# Mutating a minibinder against a bacterial ASCH domain

The target was a bacterial ASCH domain-containing protein, possibly a single domain of a longer chain.

Target sequence: MLKNVEVFWQNFLDKHELDMLMPDVWMFGDGSSEMGNRLGQLVVSGRKTATCSSLDIYKMEEEQLPKAGQYDIILDGQSQPLAIIRTTKVEIMPMNKVSESFAQAEGEGDLTLDYWYEEHARFFKEELAPYQLQFYPDMLLVCQSFEVVDLYTEKE

The starting design was a helical minibinder of 87 residues.

Starting sequence: MRSPSNAFLQTPENRELLRRLLEAYVEGRLSEEEVEAILREYAASQESPYARRQGERMIRRFRRIRRLLERSGPEGPDVERVLRLVR

Here is the predicted structure of the unmutated complex.
Amino acid sequence: MLKNVEVFWQNFLDKHELDMLMPDVWMFGDGSSEMGNRLGQLVVSGRKTATCSSLDIYKMEEEQLPKAGQYDIILDGQSQPLAIIRTTKVEIMPMNKVSESFAQAEGEGDLTLDYWYEEHARFFKEELAPYQLQFYPDMLLVCQSFEVVDLYTEKE
Amino acid sequence: MRSPSNAFLQTPENRELLRRLLEAYVEGRLSEEEVEAILREYAASQESPYARRQGERMIRRFRRIRRLLERSGPEGPDVERVLRLVR
């Protein structure tokens, strides 16, 4: 665990007079530095306010689904703290029923549903492979909307 | 795009420990029970609630990987592909 992440979280708690355990810490994308940085910068800029994941992987990993009100600490592609987000909405829906507005909120590329679908199909095929799970167009997604509630700044 | 699988093992130390234990398991040097016992002791030794949660996630990840390795046919599993879950 990076010490910078713990300091970032504690400063957030102090700033808002909160007392709660450190939430999950993760980066967007497939684990590569390039994707983590690219998607992370979309969040920092305000273009990306939504994300999605495979419901099947949540089940395979036995992880609890996200819920509205939860915080998460976002890392950049170098595993340094980047932002704290708060989930505002969670919906489970088939991938082929994702709306144009949700695709726009994910903030990628030309913001079109076609671009979103092609990129996510590629992403999910790679993410499912280690689990020996097959991609299909109506697979269930865990769709999260969120807001940025803090941005990391290196301490002066 | 968020992957639940790669967000939960955040430190190089935890990834390396799980990788080494998986190698020992695959090579027959440790049983599944021995790996889980080591991981449980490691998790219990962690100072913070967050670090203990990460240790518990390592145990679940080991069990997942073990089950995936066991589902393969006579030629054995694609160990390299399954081990992508630990990088």

The site on the target comprised a loop from Leu21 to Gly31, a strand around Cys52, an acidic stretch from Glu61 to Glu63, and a helix carrying Phe123, Glu126 and Pro130. All structures and binding effects here are model predictions, and experiments might show something different.

## The rim of the site and the flanking helices

The first candidate carried Gln10Tyr, in the binder's first helix, where glutamine touched the target's Val25 and hydrogen-bonded to its backbone. It ranked about level with the starting design, which remained the running best. Tyrosine lay against the target's Leu2, Val25 and Leu75, perhaps making up in nonpolar contact for the lost bond.

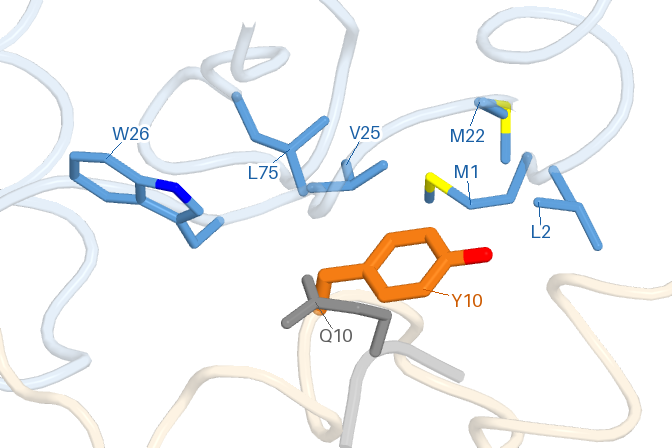
Gln10Tyr near the target's Leu2, Val25 and Leu75, with the old side chain gray, the new one orange and target residues blue. Throughout, dashed lines are the polar contacts of just the one model drawn; the discussion ignores those that don't recur across predictions.

Arg64Gln altered a residue of the binder's fourth helix that rested on the target's Met60 and hydrogen-bonded to its backbone. Computed binding went down. Glutamine touched the target's Tyr131 instead, suggesting that arginine's reach to the Met60 backbone was useful.

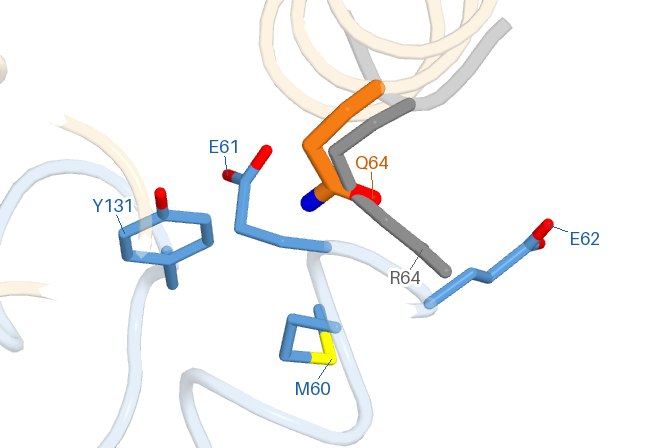
Arg64Gln with the target's Met60, Glu61 and Tyr131.

Arg57Lys and Leu68His came together in the same helix. The arginine formed salt bridges with the target's Asp24 and Glu63, and the leucine leaned on its Tyr131. This candidate ranked worse. Lysine kept only the Asp24 bridge, while histidine moved to the target's Met60, which the binder's Arg64 released. Either mutation could have been responsible.

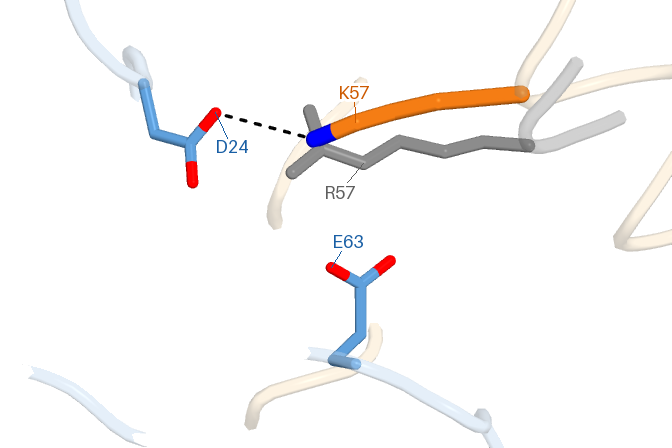
Arg57Lys with the target's Asp24 and Glu63.

Thr11Phe enlarged a binder loop residue that touched the target's Met1. Computed binding was essentially unchanged, and the mutation was not kept. Phenylalanine reached the target's Leu2, Val25 and Leu75, as Tyr10 had, so an aromatic ring on this patch seemed to bring little net benefit.

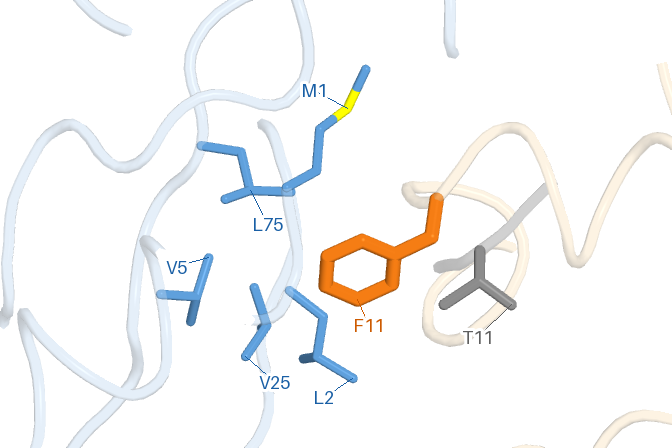
Thr11Phe beside the target's Met1, Leu2, Val25 and Leu75.

In the binder's fifth helix, Arg84Ile replaced a residue that lay on the target's Pro130 and engaged Glu126 through a salt bridge and a backbone hydrogen bond. The candidate was inferior by the score. Isoleucine made no lasting target contact, probably because a short, uncharged side chain could neither reach nor complement the glutamate.

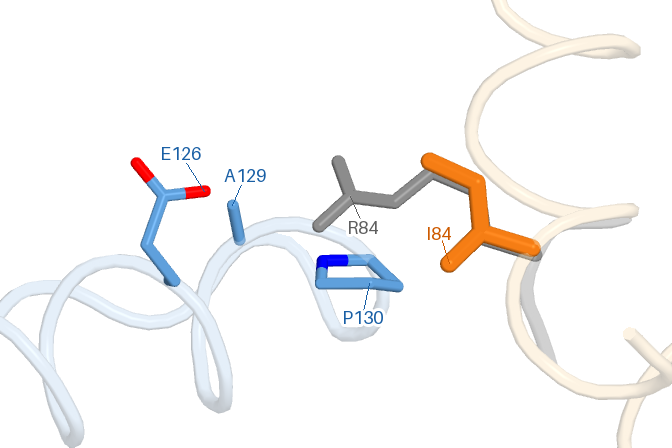
Arg84Ile with the target's Glu126, Ala129 and Pro130.

Next door, Leu85Phe changed a leucine nestled against the target's Pro130 and Tyr131. It was predicted to bind worse. Phenylalanine retained only Pro130, and the binder's Leu68 also lost Tyr131. The rigid ring may have fitted this nonpolar corner less well than leucine.

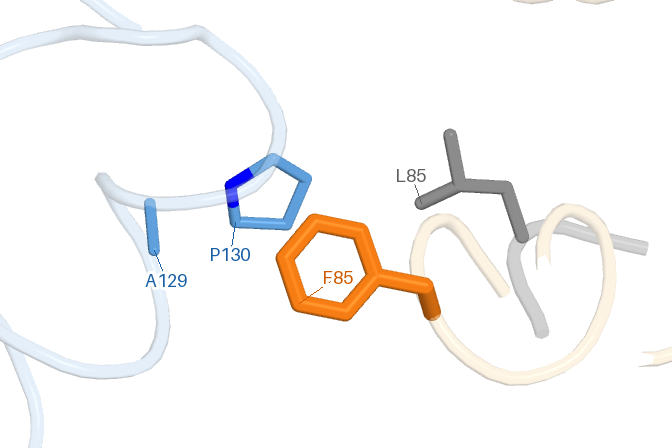
Leu85Phe near the target's Ala129 and Pro130, with the old binder superimposed on the new pose.

Arg61Tyr and Arg64Lys were tried as a pair, replacing the binder's salt bridge partner for the target's Glu61 and its hydrogen bond donor to the Met60 backbone. The pair ranked worse. Tyrosine only grazed the target's Glu61 and Tyr131, and lysine touched Met60 and Glu61 without the hydrogen bond. Either polar loss could explain the result.

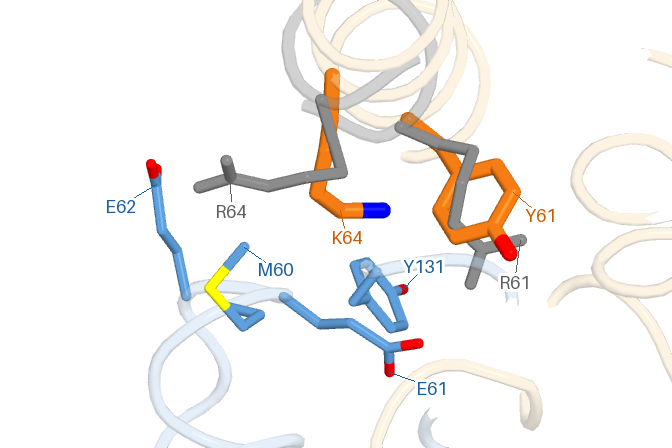
Arg61Tyr and Arg64Lys with the target's Met60, Glu61, Glu62 and Tyr131.

Arg84Met returned to the binder arginine that engaged the target's Glu126 and Pro130. Computed binding fell. Methionine, although longer and more flexible than isoleucine, also found no stable contact. Together, the two variants suggested that this position needed charge or hydrogen bonding, which a nonpolar chain could not supply.

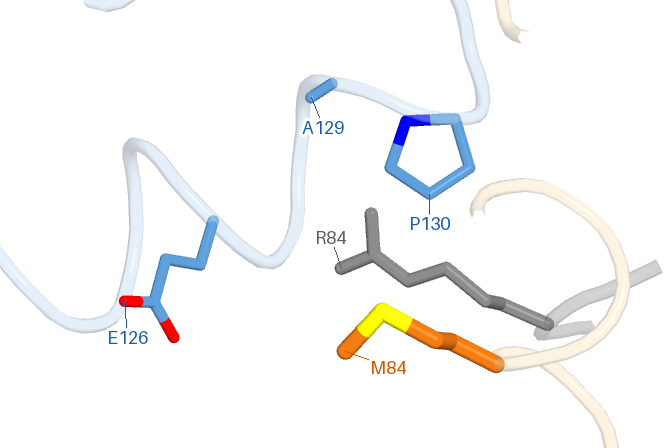
Arg84Met with the target's Glu126, Ala129 and Pro130.

## The amino terminus and its supporting contacts

Met1Trp changed the binder's first residue, which sat among the target's Met35, Glu119, His120 and Phe123 while its backbone bonded to Gly29, Thr51 and Glu106. The candidate was inferior by the score. Tryptophan added contact with the target's Gly29, Asp30 and Cys52 but lost Glu119 and the Thr51 bond. Its bulk plausibly disturbed a pocket better suited to flexible methionine.

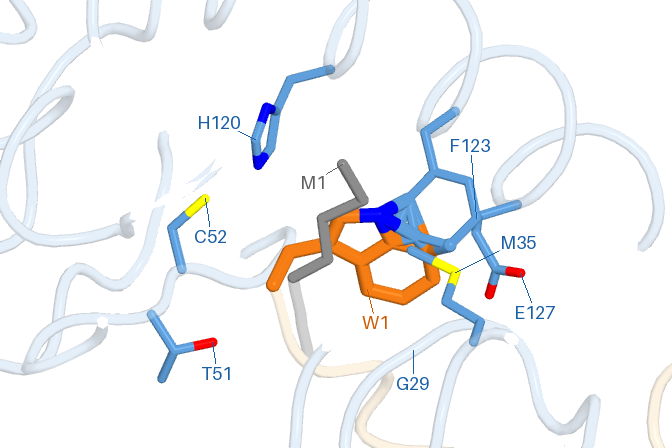
Met1Trp among the target's Gly29, Met35, Thr51, His120 and Phe123.

Another candidate combined Arg57Lys with Arg81Phe. The binder's Arg57 bridged the target's Asp24 and Glu63, and its Arg81 lay over Ala129 and Pro130. Computed binding dropped sharply. Lysine again lost Glu63, whereas phenylalanine kept both of arginine's neighbors. The missing bridge may have contributed, but the contacts did not explain so large a fall.

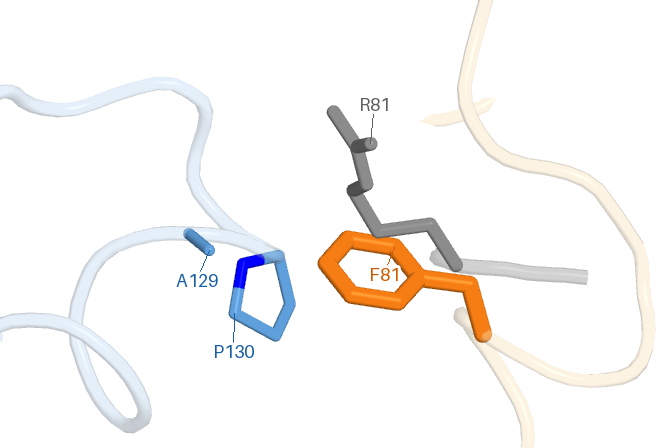
Arg81Phe over the target's Ala129 and Pro130.

Arg2Asn shortened a binder residue that touched the target's Trp26, hydrogen-bonded to Tyr58 and Gln144, and used its backbone to bond with Thr51, Cys52 and Ser53. This candidate ranked better and became the running best. Asparagine gave up the bonds to Tyr58, Gln144 and Thr51, but kept the other contacts and rested against Thr51. The binder's Met1 gained the target's Glu108, and its Asn6 gained a bond to the Met27 backbone. The smaller residue may have let the whole terminus settle more comfortably.

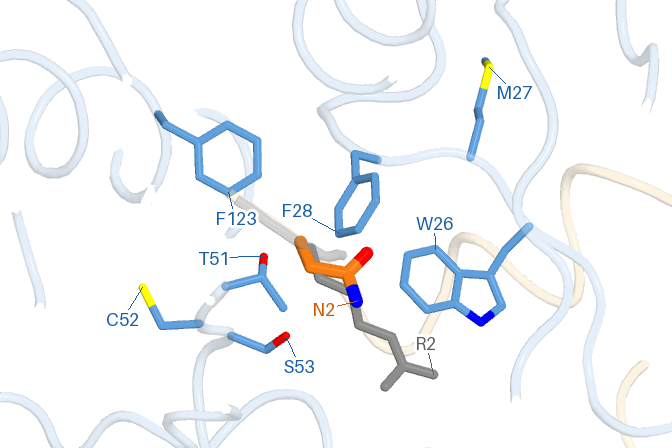
Arg2Asn with the target's Trp26, Thr51, Cys52 and Ser53.

On this new background, Ser3Val replaced a binder serine that only brushed the target's Ser53, Ile57 and Glu127. The ranking hardly moved, and serine stayed. Valine met the target's Ile57, and the binder's Ala7 gained a backbone bond with Val25, but its Asn6 lost bonds to the target's Met27 and Gly29. These changes may have cancelled out.

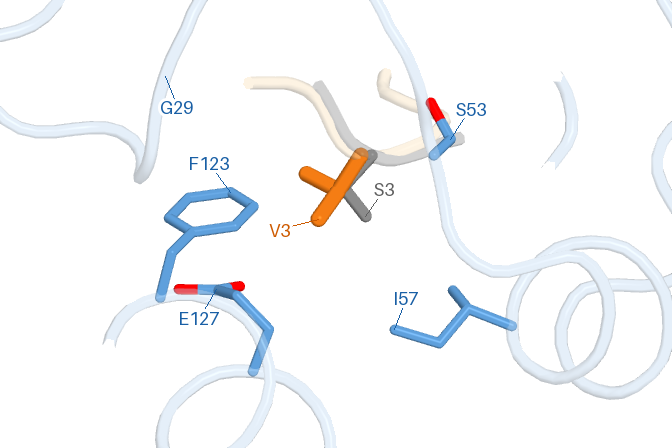
Ser3Val near the target's Ser53, Ile57 and Glu127.

Gln10Ser was then paired with Val82Ile. By now the binder's Gln10 touched the target's Trp26 and Leu75 and hydrogen-bonded to Ser79, while its Val82 skimmed Pro130 and Gln132. The pair was predicted to bind better, and both mutations entered the running best. Serine bonded to the target's Val25 backbone, as glutamine originally had, and isoleucine stayed at the margin. The recovered bond might have helped, but neither mutation was tested alone.

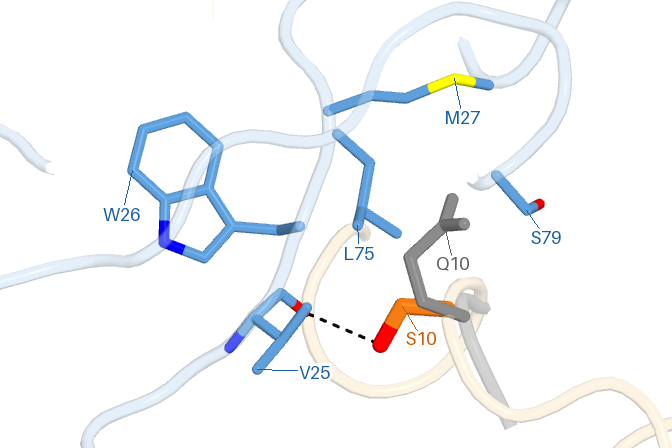
Gln10Ser with the target's Val25, Trp26, Leu75 and Ser79.

Ser3Val was tried on the updated running best, where the binder's serine hydrogen-bonded to the target's Glu127. It ranked worse. Valine lay against the target's Phe123 and Glu127, and the binder's Asn6 again lost its bonds. The difference from the earlier attempt may be that valine now displaced a hydroxyl with a partner, which would make the cost depend on context.

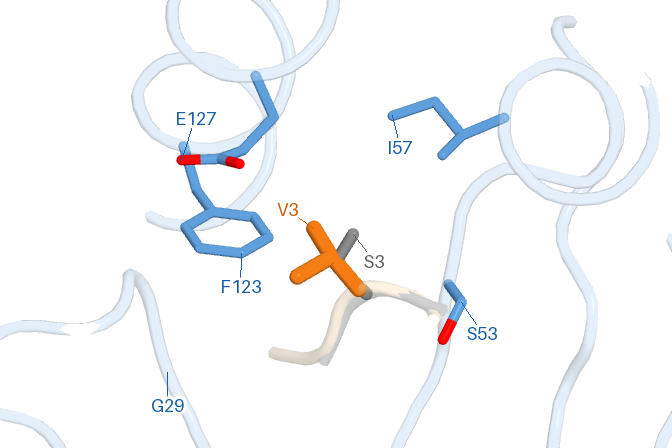
Ser3Val near the target's Ile57, Phe123 and Glu127.

Ser5Gly and Arg81Glu changed a binder serine in faint contact with the target's Tyr131 and the arginine lying over Ala129 and Pro130. Computed binding went down. Glycine had no persistent contact, while glutamate kept arginine's neighbors. Glycine may have loosened the first helix, or the added negative charge may have suited this acidic target poorly.

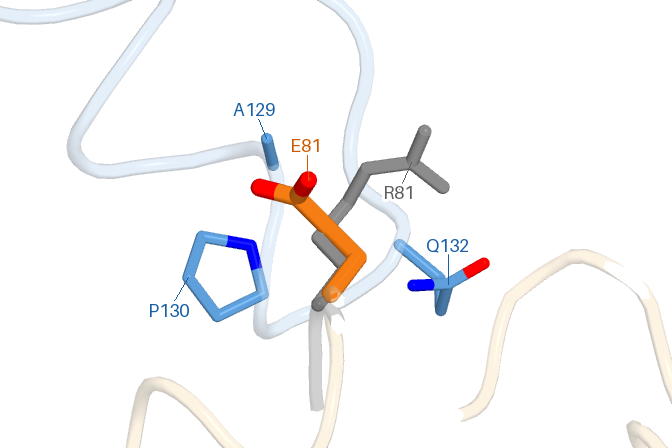
Arg81Glu with the target's Ala129, Pro130 and Gln132.

## The target loop from Leu21 to Gly31

Asn6Met replaced the binder side chain that hydrogen-bonded to the backbone of the target's Met27 and Gly29. The candidate was inferior by the score. Methionine touched only the target's Gly31, and the binder's Asn2 lost its hold on Thr51 and Ser53. The asparagine's amide probably helped position the terminus through bonds that methionine could not reproduce.

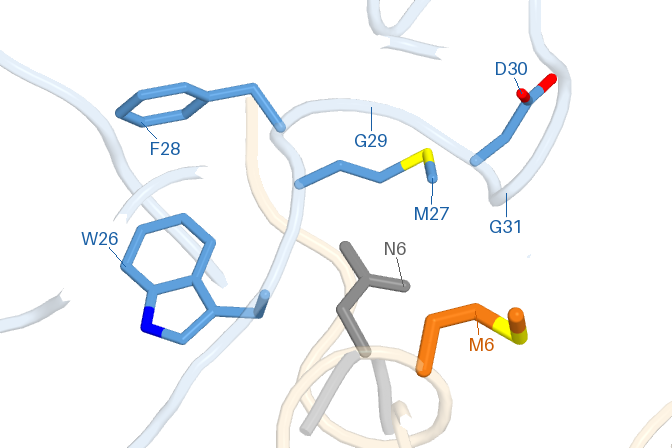
Asn6Met beside the target's Met27, Gly29 and Gly31.

Glu32Ala accompanied Tyr50Ile in the next candidate. The binder's Glu32 had no regular target contact, while its Tyr50, in the fourth helix, covered the target's Leu2, Met22 and Val25. This design ranked far worse. Alanine likewise stayed clear of the target, and isoleucine reached only Met22. Reduced nonpolar coverage was a likely cause, though an effect of Ala32 on the binder's fold could not be excluded.

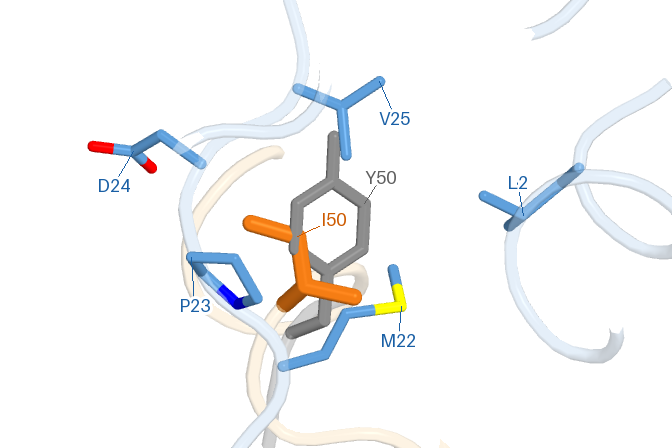
Tyr50Ile with the target's Leu2, Met22 and Val25.

Tyr50Ile was also combined with Arg64Val. The binder's tyrosine spanned the same patch, and its arginine touched the target's Met60 and Tyr131 while bonding to the Met60 backbone. The candidate was predicted to bind much worse. Isoleucine again kept only Met22, and valine touched the target's Glu61 and Tyr131 without the bond. Steep declines in both Ile50 candidates pointed toward the tyrosine's importance, without isolating it.

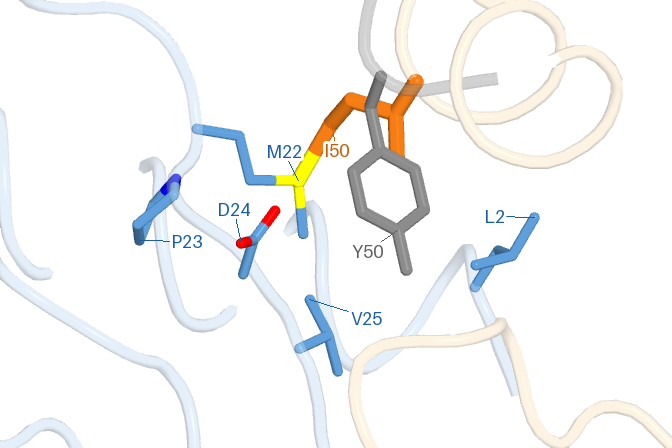
Tyr50Ile near the target's Leu2 and Met22 to Val25 segment.

## The interface as a whole

The best design overall carried Arg2Asn, Gln10Ser and Val82Ile. It ranked far better than the starting design, and its interface was predicted with confidence.

Final sequence: MNSPSNAFLSTPENRELLRRLLEAYVEGRLSEEEVEAILREYAASQESPYARRQGERMIRRFRRIRRLLERSGPEGPDVERILRLVR

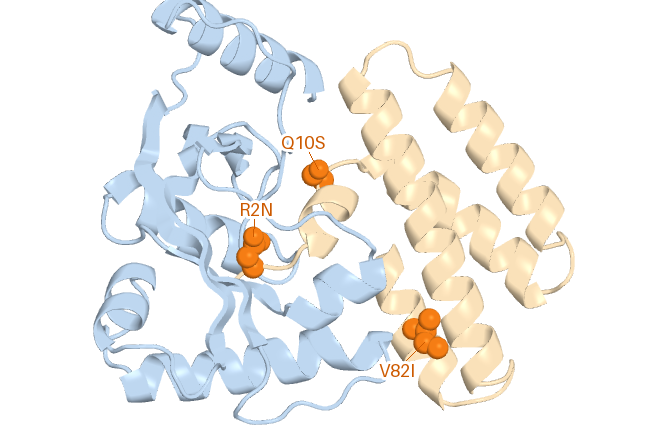
The final complex, with the target pale blue, the binder pale orange and side chains that differ from the start as orange spheres.

At the binder's amino terminus, the predictions favored methionine over tryptophan at position 1, in the pocket by the target's Met35, His120 and Phe123. They preferred compact asparagine at position 2, whose backbone paired with the target's Cys52. Small polar side chains suited positions 3 and 6, bonding to the target's Glu127 and loop backbone. Serine at position 10 was favored only as tested, together with Ile82.

Farther along the binder, the predictions favored leucine at position 85 against the target's Pro130 and Tyr131, and arginines at 64 and 84 to reach its Met60 backbone and Glu126. Paired mutations also supported a broad aromatic ring at binder position 50, over the target's Leu2, Met22 and Val25, and arginines at 57 and 61 facing its Asp24, Glu63 and Glu61. Added aromatic bulk at binder positions 10 and 11 offered no clear predicted gain. The changes to avoid, by these predictions, were crowding the terminal pocket, shrinking Tyr50, and trading well-placed salt bridges or hydrogen bonds for nonpolar contact.